Researcher: A binder has to make contact with protein more favorable than contact with water, at a site that mixes greasy and charged side chains. How does a nanobody manage that on dihydroneopterin aldolase from Gallionellaceae?

Target: MPHVQRHEGIKLFAIIGVYEWEREAVRPLVFDVQLASERPLDLDRVEVAGRLSDWLIPCRYRLLEAQAEYLAQCMFRHWACSRVVLGIEKPGALGELARVGIRIARTR

Starting nanobody: EVQLVESGGGLVQPGRSLTLSCAASGFLVFVLSAGWYRQAPGKQRELVAAIARDSTKYADSVKGRFTISRDNAKNSIYLQMNSLRPEDTALYYCAARHPNSREYFWGQGTQVTVSS

This is the structural model for those sequences.
């Protein structure tokens, strides 16, 4: 049976967006990560958050989907996981007018 | 939304020890550069000690006497201050920043007074 672990509500800073001011300053994002693996990965929240933070440092994507695809590939390269579910949300909007976020699922 | 709250300051005699604590909320302190700064009356604010993912840094005046550390479970950083001297008297601030930002988040400060 696959082992599944979840790390939800990870708040990190990143550069993301189409407008010039969005590309010039970090903004908060909220990450939800689900990892499936054949063997236990034994990752804690700090390690997951730290690796995500490191991978985000060079990111200058315009679209959340492109950032999410990049992060999913980073997870596959770094961890022995077979499936990733990744949610990324931009907080600060009330959320009621439009949901600013994505959720992807990828299998190795 | 990053909030930093210092504690542990006080009045102590020279040669004694204190431990300062800084509780962080809003972000995991592990993903930020964090540290302690101090400002004595009439002087500029100066770095005392900093901690990042893999490294620590100390001002020359405190090396060997002060130790910065991080407790990820409590989302906190600490400053162990040994062999305190009168010149260590200052308001001590916890501070943090993201690597891609020039802006710091600051606490309100905790007073350390070293005198006979």
């Amino acid at each position: 049976m696959p082992h599944v672990q979840r790390h939800e509500g990870i708040k990190l800073f990143a550069i993301i967006g189409v407008y010039e001011w969005e590309r010039e300053a970090v903004r908060p994002l909220v990450f939800d990560v689900q990892l499936a693996s054949e063997r236990p990965l034994d990752l804690d929240r700090v390690e997951v958050a730290g690796r995500l933070s490191d991978w985000l440092i060079p990111c200058r994507y315009r679209l959340l989907e492109a950032q999410a695809e990049y992060l999913a590939q980073c997870m596959f390269r770094h961890w022995a996981c077979s499936r990733v579910v990744l949610g990324i949300e931009k907080p600060g909007a009330l959320g009621e007018l439009a949901r600013v976020g994505i959720r992807i699922a990828r299998t190795r | 939304e990053v909030q930093l709250v210092e504690s542990g300051g006080g009045l102590v005699q020279p040669g004694r020890s204190l431990t300062l604590s800084c509780a962080a909320s809003g972000f995991l302190v592990f993903v930020l550069s964090a540290g302690w700064y101090r400002q004595a009356p009439g002087k500029q604010r100066e770095l005392v000690a900093a901690i990042a993912r893999d490294s620590t840094k100390y001002a020359d005046s405190v090396k060997g006497r002060f130790t910065i550390s991080r407790d990820n479970a409590k989302n906190s950083i600490y400053l162990q201050m040994n062999s305190l001297r009168p010149e260590d008297t200052a308001l001590y601030y916890c501070a943090a920043r993201h690597p891609n930002s020039r802006e710091y988040f600051w606490g309100q400060g905790t007073q350390v007074t070293v005198s006979s």

Modeller: Every structure and verdict here comes from computed predictions, not from measurement. Each trial swaps one binder residue in the template, meaning the best design so far.

Researcher: With arginine in place of Gly26, in CDR1, is binding weaker or stronger?

Modeller: The starting design has no reliable pose, so glycine's contacts are unknown. Weaker, by prediction. The variant cannot be placed either, leaving no contacts to explain it.

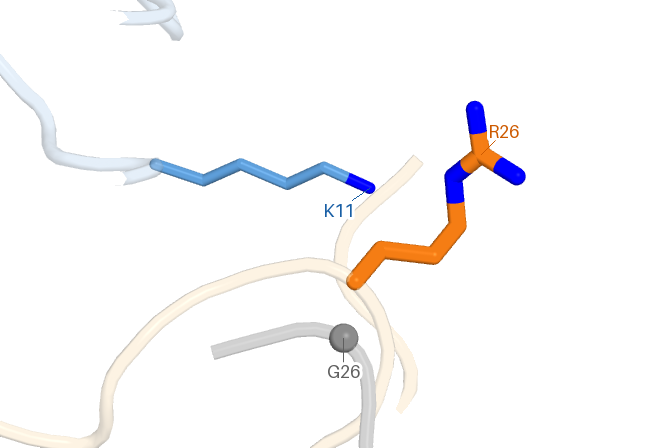
Arginine in place of Gly26 near target Lys11, with the old residue gray, the new orange and the target blue. The close-ups each come from a single predicted structure, whose polar contacts are dashed; the description keeps to bonds found in a majority of the models.

Researcher: What does leucine in place of Asn100, in CDR3, do to binding?

Modeller: Asparagine's contacts are likewise unknown. The swap greatly strengthens predicted binding, and this variant becomes the template. A definite pose appears, with leucine against target Val26 and Ile57. Those greasy side chains probably suit a hydrocarbon better than a polar amide.

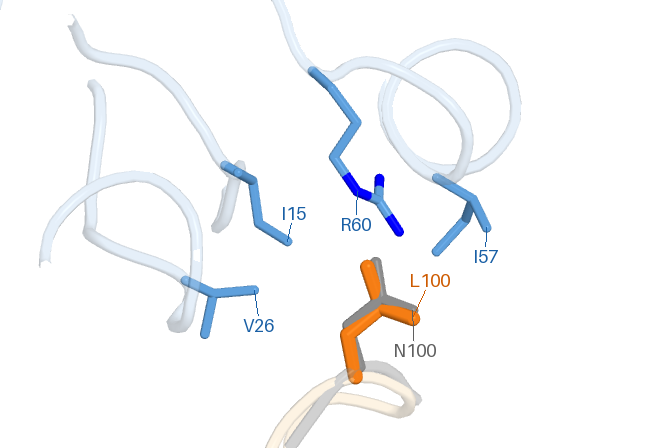
Leucine in place of Asn100, with target Ile15, Val26, Ile57 and Arg60.

Researcher: Briefly, what is the expected effect of methionine in place of Phe105?

Modeller: This CDR3 ring rests on target Phe13. The swap is expected to diminish binding. Methionine makes no lasting contact, suggesting that a flexible chain substitutes poorly for ring packing.

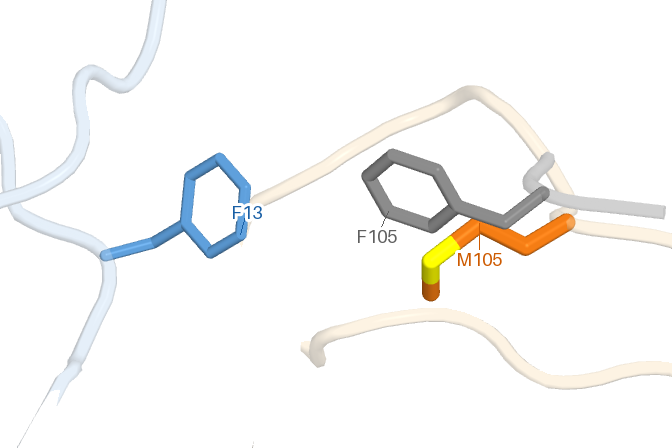
Methionine in place of Phe105, with target Phe13.

Researcher: Would glutamine in place of Gly26 hurt the binder's grip?

Modeller: In this template, glycine grazes target Lys11. Yes, predicted binding weakens sharply. The pose becomes uncertain, which so slight a contact does not explain.

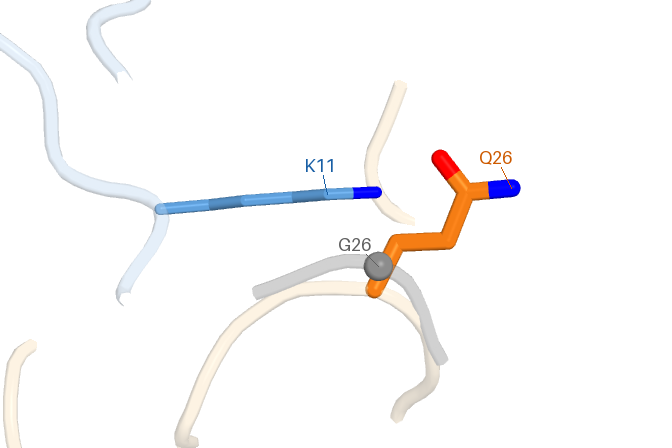
Glutamine in place of Gly26, with target Lys11.

Researcher: Aspartate in place of His98, in CDR3: weaker or stronger?

Modeller: Histidine lies against target Phe13. Much weaker, in the model. Aspartate keeps that contact, so the cost may lie in burying a negative charge beside a nonpolar ring.

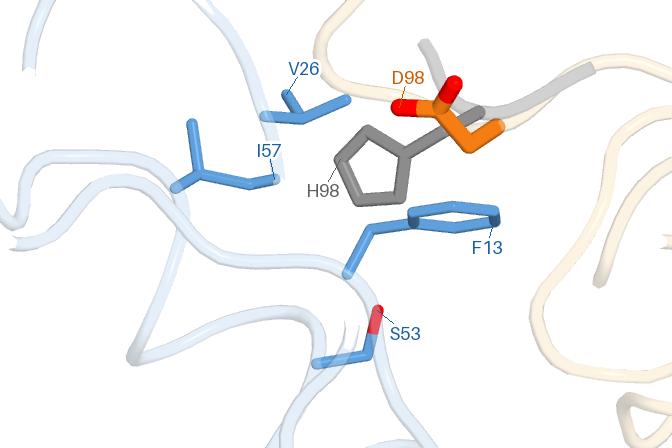
Aspartate in place of His98, with target Phe13, Val26, Ser53 and Ile57.

Researcher: What does tryptophan in place of Phe27 do?

Modeller: This CDR1 ring nestles among target Lys11, Leu12, Phe13 and Pro28. The swap greatly weakens predicted binding. No dependable pose remains, perhaps because the double ring cannot match the space phenylalanine fills.

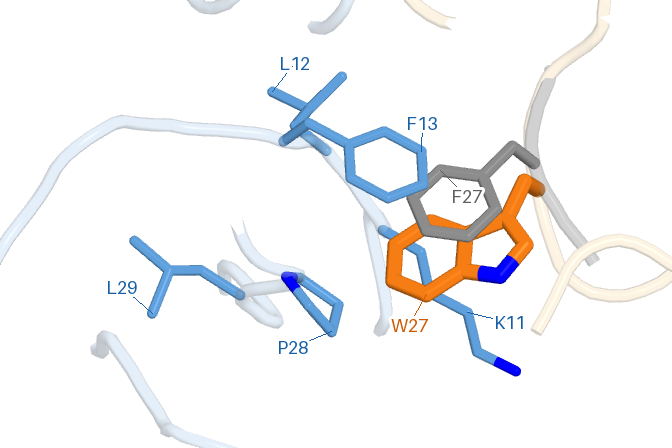
Tryptophan in place of Phe27, with target Lys11, Leu12, Phe13, Pro28 and Leu29.

Researcher: What should I expect from phenylalanine in place of His98?

Modeller: Histidine's partner is target Phe13. Expect diminished binding. The new ring also meets Phe13, but binder Phe105 loses its contact there. Crowding by the larger ring is one possible cause.

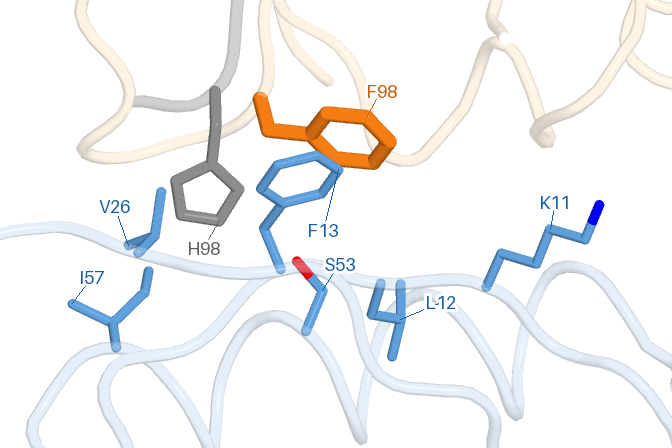
Phenylalanine in place of His98, with target residues including Phe13, Val26 and Ile57.

Researcher: Would valine in place of His98 hurt the grip?

Modeller: Again, histidine starts against target Phe13. No, predicted binding holds about steady, and the template keeps histidine. Valine touches Phe13 while binder Phe105 lets go here too, so that loss alone cannot explain the phenylalanine result.

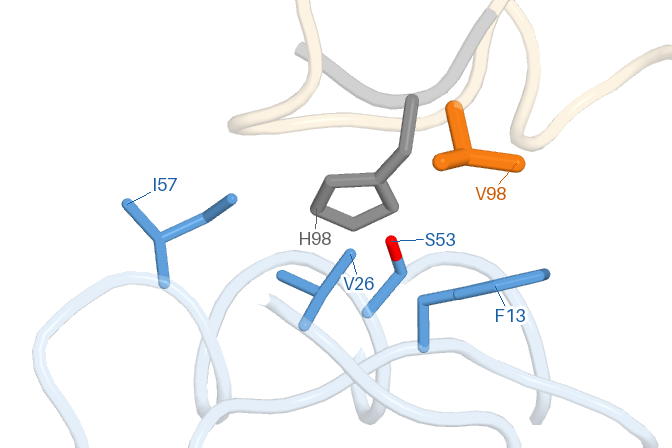
Valine in place of His98, with target Phe13, Val26, Ser53 and Ile57.

Researcher: Histidine in place of Arg53, in CDR2: weaker or stronger?

Modeller: Arginine forms a salt bridge with target Asp54 and a hydrogen bond to the backbone of target Gly50. Far weaker, by prediction. The binder has no settled placement, and histidine, shorter and mostly neutral, probably cannot supply those links.

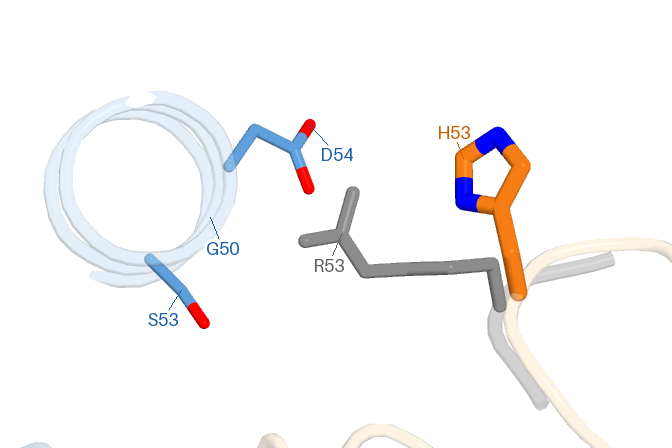
Histidine in place of Arg53, overlaid on the template's pose, with target Gly50, Ser53 and Asp54.

Researcher: What does tyrosine in place of Phe30 do to binding?

Modeller: This CDR1 ring covers target Val46 and Gly50, on a helix. The swap strengthens predicted binding and joins Leu100 in the template. Tyrosine keeps both contacts, and binder His98 now reaches target Val26. The hydroxyl has no evident bonding partner, so a small shift in seating may be responsible.

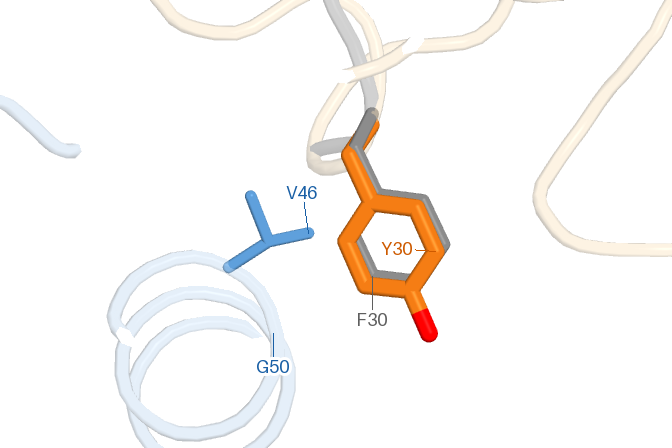
Tyrosine in place of Phe30, with target Val46 and Gly50.

Researcher: In short, what is the expected effect of isoleucine in place of Leu100?

Modeller: Leucine sits against target Val26 and Ile57. Binding is expected to diminish greatly. Isoleucine touches both, but binder His98 loses target Val26. Branching nearer the backbone may disturb the loop, though the contacts hardly explain so large a drop.

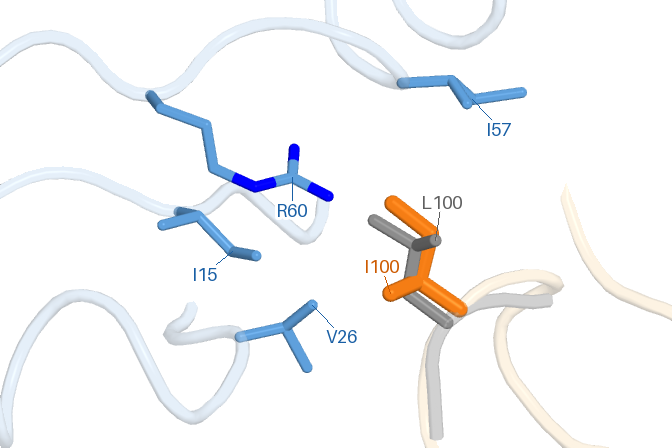
Isoleucine in place of Leu100, with target Ile15, Val26, Ile57 and Arg60.

Researcher: Would threonine in place of Arg53 loosen the grip?

Modeller: Arginine leans on target Gly50, hydrogen-bonds to its backbone and pairs with target Asp54. Yes, modelled binding weakens severely. No clear pose survives. Like histidine, threonine presumably lacks the necessary reach and charge.

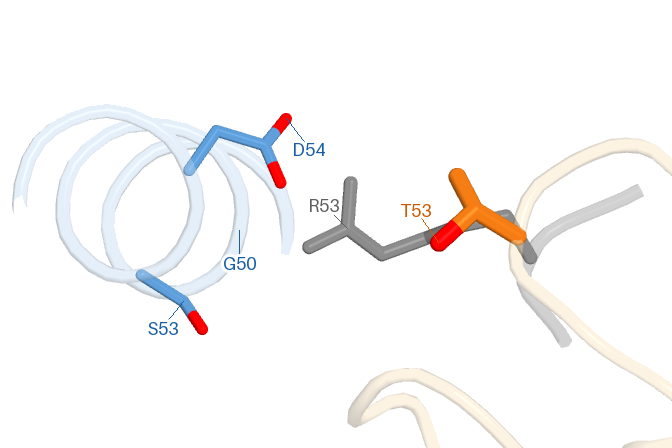
Threonine in place of Arg53, overlaid on the template's pose, with target Gly50, Ser53 and Asp54.

Researcher: Leucine in place of Phe27: weaker or stronger?

Modeller: The ring contacts target Lys11, Leu12, Phe13 and Pro28. Much weaker, as computed, and the pose is unresolved. Since both larger and smaller hydrophobic residues lose, phenylalanine's shape seems to matter.

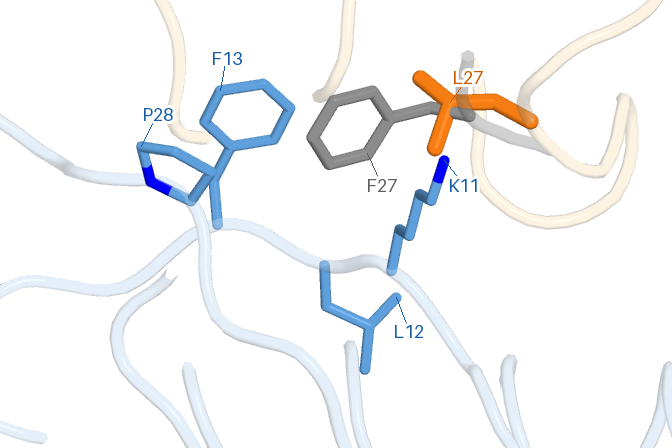
Leucine in place of Phe27, with target Lys11, Leu12, Phe13 and Pro28.

Researcher: What does tyrosine in place of His98 do?

Modeller: Histidine now touches target Phe13 and Val26. The swap sharply weakens predicted binding. Tyrosine retains only Phe13, and binder Leu32 and Phe105 both lose that ring, suggesting that the added bulk displaces its neighbors.

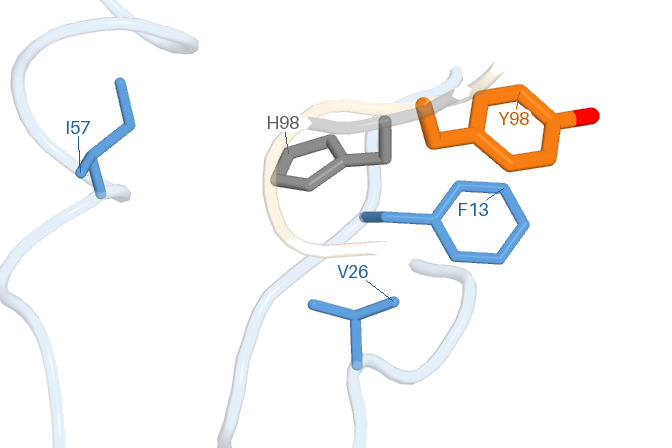
Tyrosine in place of His98, with target Phe13, Val26 and Ile57.

Researcher: What effect is expected from leucine in place of Gly26?

Modeller: Glycine only brushes target Lys11. Expect greatly diminished binding, with no trustworthy pose. Charged, polar and greasy replacements all lose, so the loop may need glycine's small size or backbone freedom.

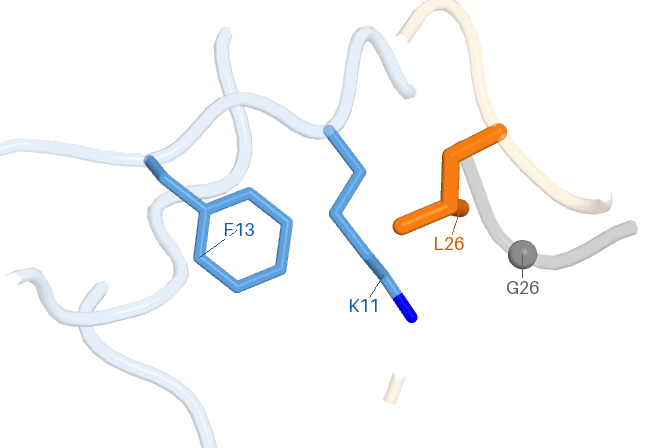
Leucine in place of Gly26, with target Lys11 and Phe13.

Researcher: Would isoleucine in place of Val31, in CDR1, hurt the grip?

Modeller: Valine fits against target Leu12, Ala49 and Ser53. No, predicted binding is about unchanged, and valine stays. Isoleucine keeps those partners, so the extra carbon seems tolerated. Binder Leu28 gains contact with target Val46, without apparent benefit.

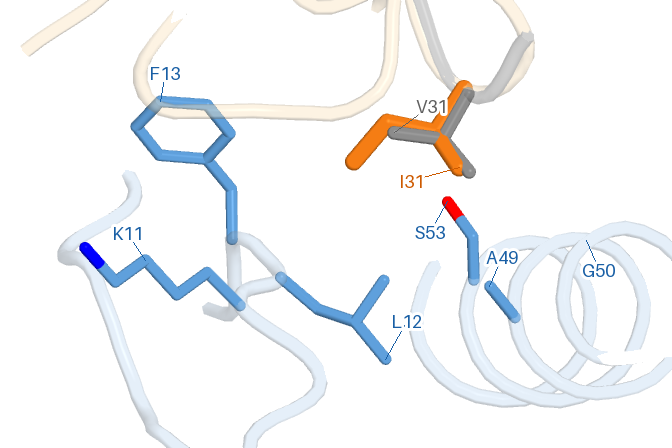
Isoleucine in place of Val31, with target residues including Leu12, Ala49 and Ser53.

Researcher: Tyrosine in place of Ala52, in CDR2: weaker or stronger?

Modeller: Alanine has no consistent target contact. Stronger, by prediction, and the template takes the swap. Tyrosine just skims target Asp54, too little to explain the gain, though it might steady neighboring binder Arg53.

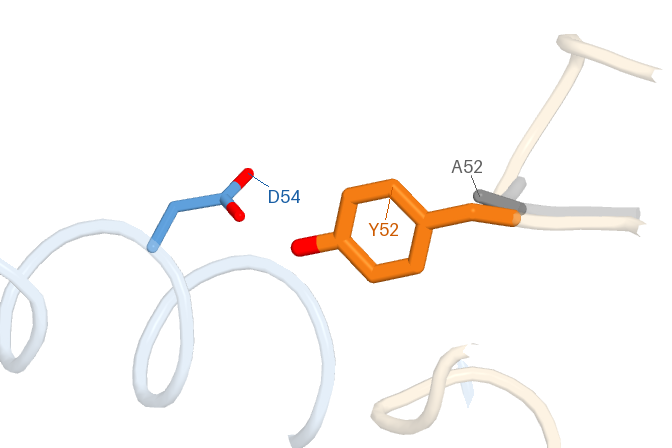
Tyrosine in place of Ala52, with target Asp54.

Researcher: Which variant ranks highest overall?

Modeller: The one carrying Tyr30, Tyr52 and Leu100. Its interface is confidently modelled, and its predicted binding is far better than the starting design's.

Its sequence: EVQLVESGGGLVQPGRSLTLSCAASGFLVYVLSAGWYRQAPGKQRELVAAIYRDSTKYADSVKGRFTISRDNAKNSIYLQMNSLRPEDTALYYCAARHPLSREYFWGQGTQVTVSS

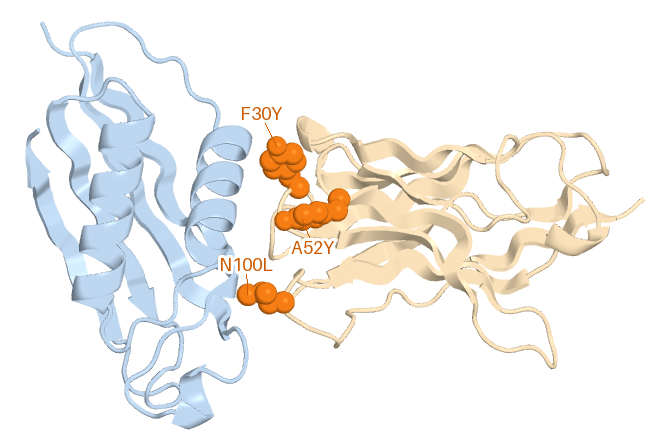
The whole final complex, with the target pale blue, the binder pale orange and side chains that differ from the start as orange spheres.

Researcher: What does this target want from a binder?

Modeller: The predictions favor closely fitted nonpolar packing plus a charged anchor. On the binder, that means phenylalanine at 27 against the target's strands, leucine at 100 against target Val26 and Ile57, and arginine at 53 reaching target Gly50 and Asp54. Tyrosine is preferred over phenylalanine at 30 and over alanine at 52, while valine or isoleucine serves at 31.

Target Phe13 gathers binder Val2, Phe27, Leu32, His98 and Phe105 around it. There the predictions favor keeping the ring at 105 and a modest side chain, histidine or valine, at 98. They argue against aspartate or larger rings at 98, shortening Arg53, replacing Gly26, and treating hydrophobic residues as interchangeable at 27 or 100.